# Sequential mutation of a minibinder against a Sphingobacteriaceae exonuclease

Target exonuclease, possibly one domain of the full protein: MILEDFIVIDKIGLFCKYGNFYLDPKEAVKNAVISHAHGDHAVGGNLNVYCTEATSLFMLHRYRKFAGGEFNIIDYHQTFDVNDVKVQFIPAGHILGSAMILMEYMGIKYLYTGDYKLQPDKTCEPVEFVEADVLITETTFADPQTQHPVAEAEILKLNSTQSNIMLGAYALGKCQRLISLMNEYCTEKRILVHYSMLPFVKIYEQMGIDLGKYEIYDRKVMKNNQTNMVYMVPPLVFKSYFKAINVVRIFATGWKHLQTGQEIQLYISDHADWNDIILTIEKVKPQQVWTNHGNGQHLKKHYEKSLVVKLLN

Starting minibinder, 65 residues: MDKIKKKFGDDFDDFLAELDIQNDSHFEGDIDKLFNPDVYSEKSLEIFEAIKEKGLLDELFKLIQ

The binder meets the site mainly through its second helix and the loop that follows. On the target, P234, P235, L236 and V237 form a nonpolar ridge with accessible backbone groups, S196 and F200 offer a second contact surface, and R62 and R219 supply positive charge. The binder's fourth helix also reaches the ridge.

All structures and binding outcomes here are computational predictions, and none has been measured experimentally. Each step mutates the incumbent, meaning the best design so far, and is compared with it.

## Step 1: positions 19, 22 and 27

Here three mutations, L to I at position 19, Q to V at position 22 and F to Y at position 27, together raise predicted binding. In helix 2, I19 rests against target L236 as L19 did. V22 still touches target R62 but cannot make the glutamine's hydrogen bond to its backbone. Loop position 27 has no stable target contact in either form, and binder L63 loses its nonpolar contact with L236. These contacts do not explain the gain, and no mutation can be credited alone. The triple mutant becomes the incumbent.

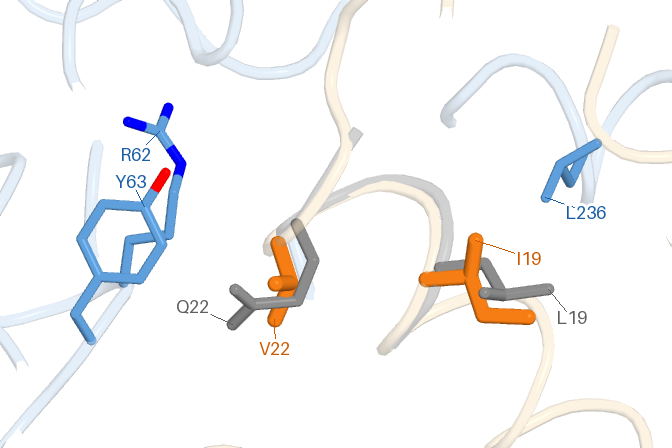
Q to V at position 22 and L to I at position 19 are shown with target R62, Y63 and L236, with old side chains gray, new ones orange and target residues blue. Each close-up shows one of several predicted models, with close polar atoms joined by dashes; only those that persist from model to model count as bonds in the text.

## Step 2: positions 21 and 38

Combining I to N at position 21 with D to I at position 38 seems to hurt predicted binding severely. The model cannot place this variant reliably. In the incumbent, I21 of helix 2 lies against target S196 and F200 and hydrogen-bonds to R62 through its own backbone, while loop residue D38 only grazes target Y63, K65 and F66. A polar amide on the F200 surface is the likelier cause, although the mutations are not separated. Neither is kept.

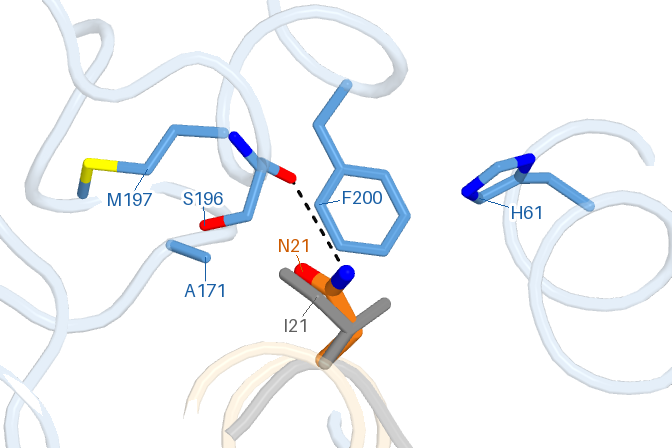
I to N at position 21 is shown with target H61, A171, S196, M197 and F200.

## Step 3: position 20

The mutant with D to S at position 20 looks like a step backward in the prediction. D20, in helix 2, sits against target P234, P235 and L236 and hydrogen-bonds to the backbone of L236 and V237. Serine retains only the P234 contact and the bond to L236, and binder D10 loses its salt bridge with target R219. A carboxylate can accept hydrogen bonds from neighboring backbone amides at once, which a short hydroxyl side chain probably cannot match. D20 stays.

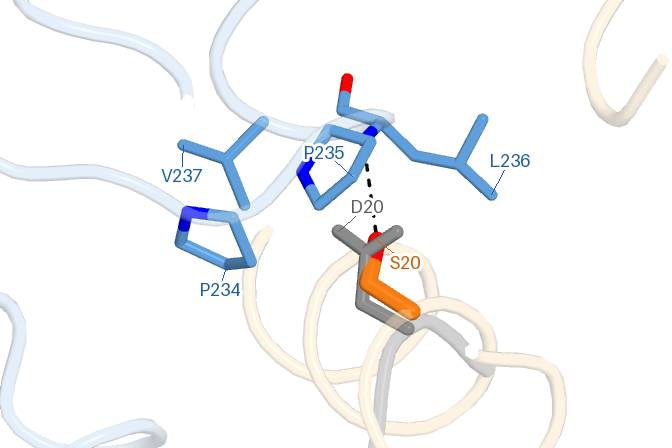
D to S at position 20 is shown with target P234, P235, L236 and V237.

## Step 4: position 13

Introducing D to E at position 13 raises the binder's predicted affinity for the target. In the incumbent, this helix 2 aspartate only brushes target V237 and Y241. Glutamate hydrogen-bonds to target H194 and Y241, forms a salt bridge with R219 and lies against V237. The charge is unchanged, so the benefit probably comes from the extra methylene, which carries the carboxylate to these partners. E13 joins the incumbent.

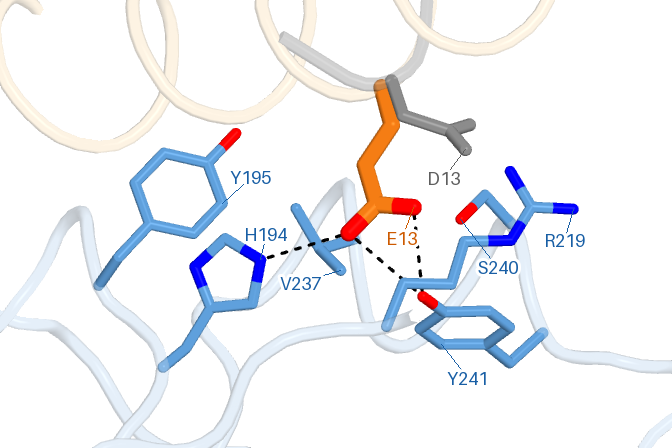
D to E at position 13 is shown with target H194, Y195, R219, V237, S240 and Y241.

## Step 5: position 64

With I to L at position 64, the design likely ranks alongside the incumbent in predicted binding. Both isomers contact target L236 from helix 4, suggesting that the branching of this side chain matters little. Elsewhere, binder D38 loses its salt bridge with target K65 at no evident cost. The incumbent keeps I64.

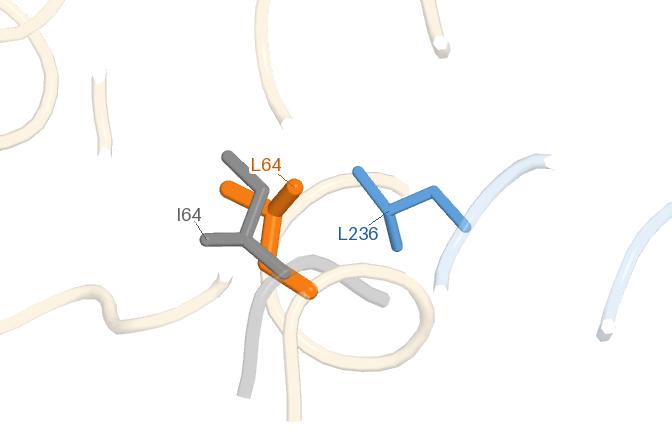
I to L at position 64 is shown with target L236.

## Step 6: positions 38 and 64

Carrying D to E at position 38 and I to L at position 64, the binder is essentially unchanged in predicted binding. D38 touches target K65 and pairs with its charge, whereas E38 leans on target F66 instead. L64 preserves the L236 contact, and binder D14 gains a salt bridge with target R219. The exchanged contacts may offset one another or may each contribute little. Neither mutation is adopted.

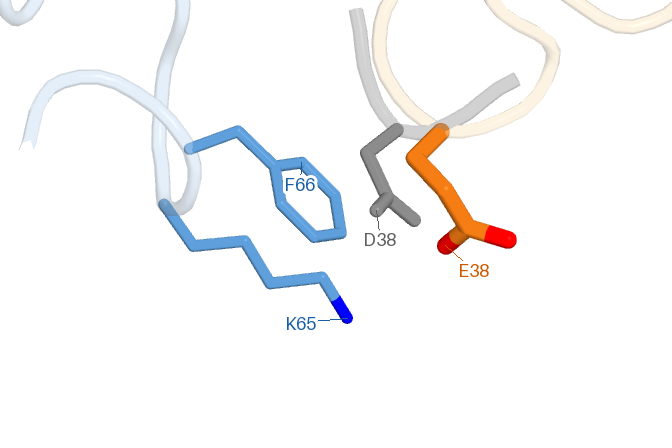
D to E at position 38 is shown with target K65 and F66.

## Step 7: positions 13, 20 and 26

Here E to P at position 13, D to E at position 20 and H to F at position 26 together lower predicted binding sharply. No dependable complex emerges. Proline removes the carboxylate that engages target H194, R219 and Y241, and it tends to disrupt helices. Glutamate lengthens the side chain fitted against the target backbone at L236 and V237. Loop residue H26 has only marginal contact with target D40, so the helix mutations are the stronger suspects. All three are discarded.

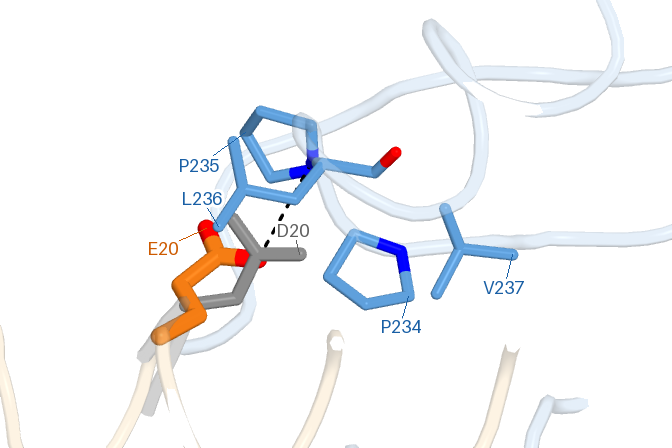
D to E at position 20 is shown with target P234, P235, L236 and V237.

## Step 8: position 38

On its own, D to E at position 38 seems not to matter for predicted binding. The contact and salt bridge with target K65 disappear, and E38 merely skims target Y63 and F66. Together with steps 5 and 6, this suggests that the K65 pairing is dispensable, as salt bridges on flexible loops often are. The incumbent retains D38.

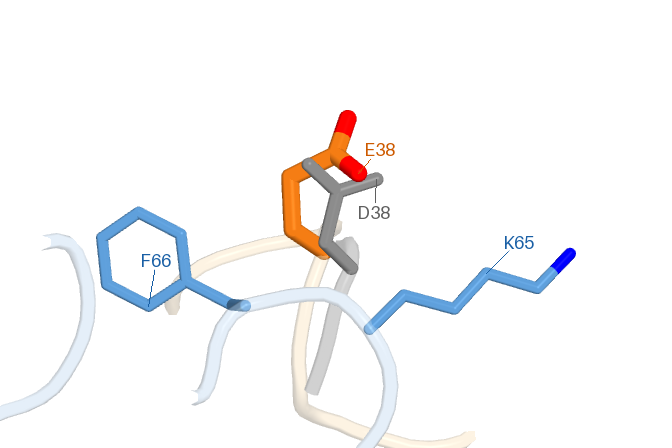
D to E at position 38 is shown with target K65 and F66.

## Step 9: positions 20 and 39

The mutant with D to E at position 20 and V to I at position 39 looks like a large setback in the prediction. E20 still contacts target P234, P235 and L236 and bonds to the L236 backbone, but the hydrogen bond to V237 is gone. In the loop, V39 touches target Y63 and F66, while I39 keeps only F66. Binder D10 and D14 gain contacts around target R219 and Y195, without rescuing the design. The longer acid may overshoot the backbone site, though I39 could share responsibility. Both are dropped.

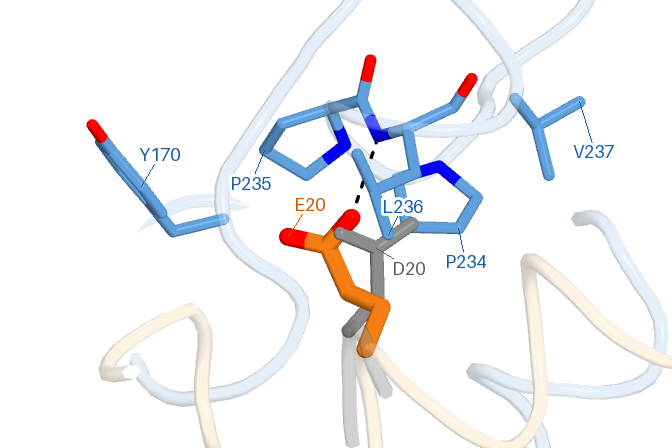
D to E at position 20 is shown with target Y170, P234, P235, L236 and V237.

## Step 10: position 20

Introducing D to Y at position 20 greatly lowers predicted affinity. The binder's placement becomes uncertain, so no new contacts can be assigned. Tyrosine lacks the carboxylate that bonds to the backbone of target L236 and V237, and its ring is probably too bulky for the space beside P234 and P235. The incumbent stands.

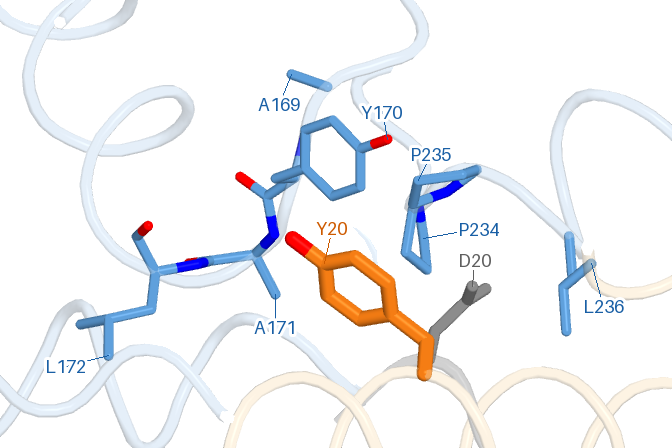
D to Y at position 20, with the variant laid onto the earlier design's pose, is shown with target A169 to L172 and P234 to L236.

## Step 11: positions 18, 36 and 39

With E to Q at position 18, N to S at position 36 and V to R at position 39, the design likely ranks far below the incumbent in predicted binding. In helix 2, Q18 gives up the faint contact that E18 makes with target R64. In the loop, S36 loses the asparagine's contact with target F66, and R39 keeps Y63 but also leaves F66. Uncovering that aromatic ring may be costly, as may shifting the binder toward positive charge near target R62, R64 and K65. The individual effects are unresolved, and none of the mutations is retained.

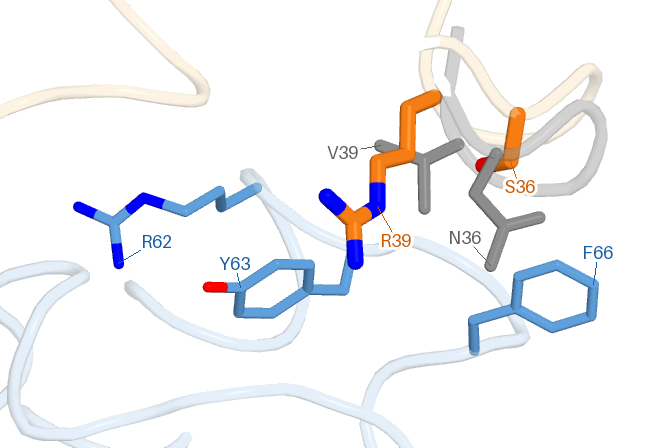
V to R at position 39 and N to S at position 36 are shown with target R62, Y63 and F66.

## Step 12: position 14

Carrying D to V at position 14, the binder is impaired in predicted binding. D14 hydrogen-bonds to target Y195 from helix 2, whereas valine has no polar side-chain group and scarcely reaches the ring. Binder D38 also separates from target K65, but earlier steps tolerate that. The lost hydrogen bond is the more plausible cause, perhaps compounded by valine's modest helix propensity. D14 remains.

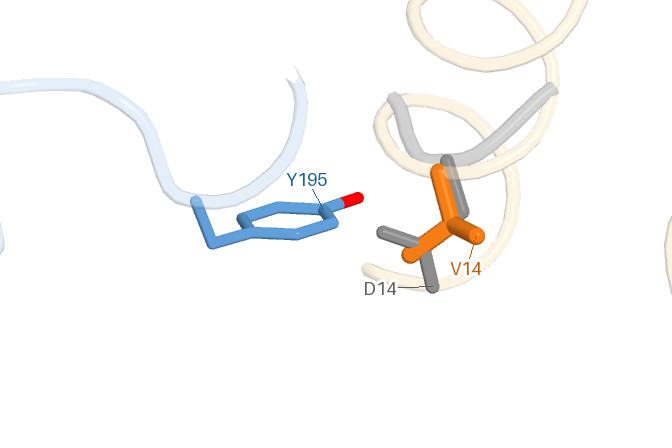
D to V at position 14 is shown with target Y195.

## Step 13: position 20

Here D to A at position 20 lowers predicted binding steeply. The model finds no trustworthy binding arrangement. Alanine is small and favors helices, so crowding is an unlikely explanation, but its side chain cannot bond to the backbone of target L236 or V237. Serine keeps the L236 bond and fares less badly, which points to hydrogen bonding as a central role of this position. The mutation is rejected.

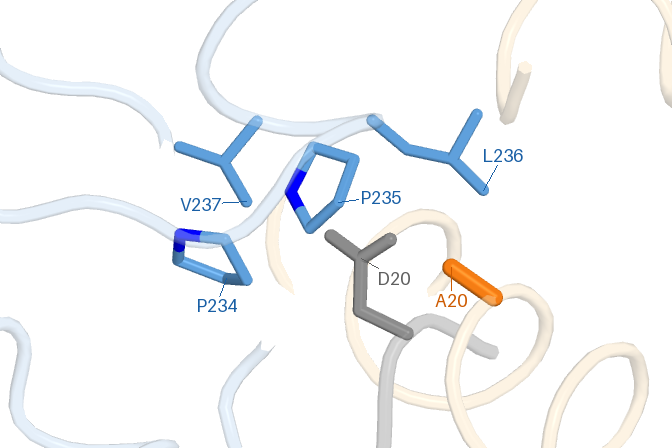
D to A at position 20, with the variant laid onto the earlier design's pose, is shown with target P234, P235, L236 and V237.

## Step 14: position 21

The mutation I to Y at position 21 seems to hurt predicted binding. Tyrosine preserves the backbone hydrogen bond to target R62 and the F200 contact. It adds a hydrogen bond to target H61 and contacts with R62 and P199, but leaves S196. The added interactions do not pay off, possibly because compact isoleucine fits the surface between S196 and F200 more closely than a flat ring. I21 is kept.

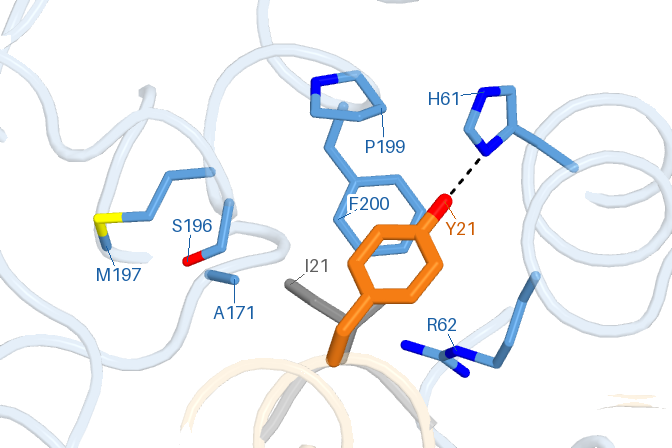
I to Y at position 21 is shown with target H61, R62, A171, S196, M197, P199 and F200.

## Step 15: positions 13, 20 and 22

The mutant with E to D at position 13, D to E at position 20 and V to Q at position 22 looks like a major regression in the prediction. Its position on the target is unresolved. D13 reverses the gain of step 4, and Q22 restores the starting residue in place of a valine that only lightly touches target R62 and Y63. Both occur in the starting design, which does have a modelled interface, so suspicion falls on E20. Every variant containing E20 fares much worse, although it is never tested alone. The incumbent is unchanged.

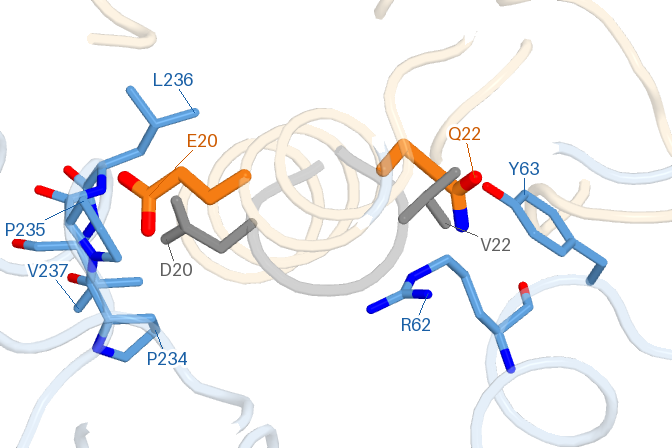
D to E at position 20 and V to Q at position 22, with the variant laid onto the earlier design's pose, are shown with target R62, Y63 and P234 to V237.

## Step 16: positions 25 and 63

Introducing S to G at position 25 and L to F at position 63 raises predicted affinity. In the loop, S25 has no persistent target contact and G25 just grazes target Y170. In helix 4, L63 offers only a backbone hydrogen bond to target K239. F63 keeps that bond and lays its side chain against target L236, K239 and S240. Binder D14 and D24 also settle against target Y195 and R62, respectively. The larger nonpolar contact is a plausible source of the gain, but glycine may help by relaxing the loop. Both mutations enter the incumbent.

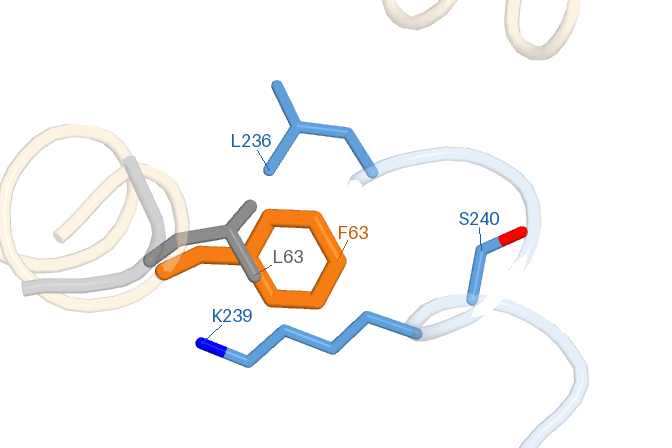
L to F at position 63 is shown with target L236, K239 and S240.

## The resulting design

The best design overall comes from step 16: MDKIKKKFGDDFEDFLAEIDIVNDGHYEGDIDKLFNPDVYSEKSLEIFEAIKEKGLLDELFKFIQ

It differs from the start by E13, I19, V22, G25, Y27 and F63. Its predicted binding is far better, and its interface is modelled with confidence.

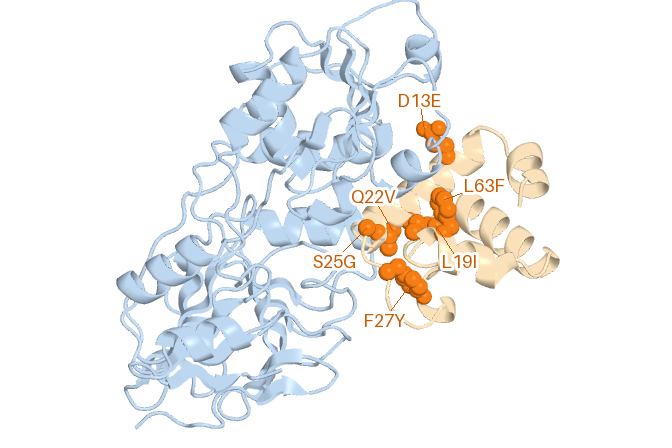
The whole final complex is shown with the target pale blue, the binder pale orange and side chains that differ from the start as orange spheres.

## What the target favors

The predictions favor an acidic helix whose side chains have the appropriate reach. Binder position 20 is the most clearly sensitive, with aspartate bonding to the backbone of target L236 and V237. Position 13 prefers the longer glutamate, which reaches target H194, R219 and Y241, and position 14 prefers aspartate to valine beside target Y195. Binder D10 and D24 pair with target R219 and R62, though neither is tested by mutation.

Nonpolar contacts complete the modelled interface. Binder L16, I19, F63 and I64 gather around target L236, with leucine serving about equally well at position 64. Compact I21 suits target S196 and F200, and V39 covers target Y63 and F66. Position 38 accepts either acid.

The predictions argue against serine, alanine or tyrosine at position 20, valine at 14 and tyrosine at 21. Glutamate at 20, proline at 13, asparagine at 21 and larger residues at 39 also warrant caution, although their poor results come only from combined mutations.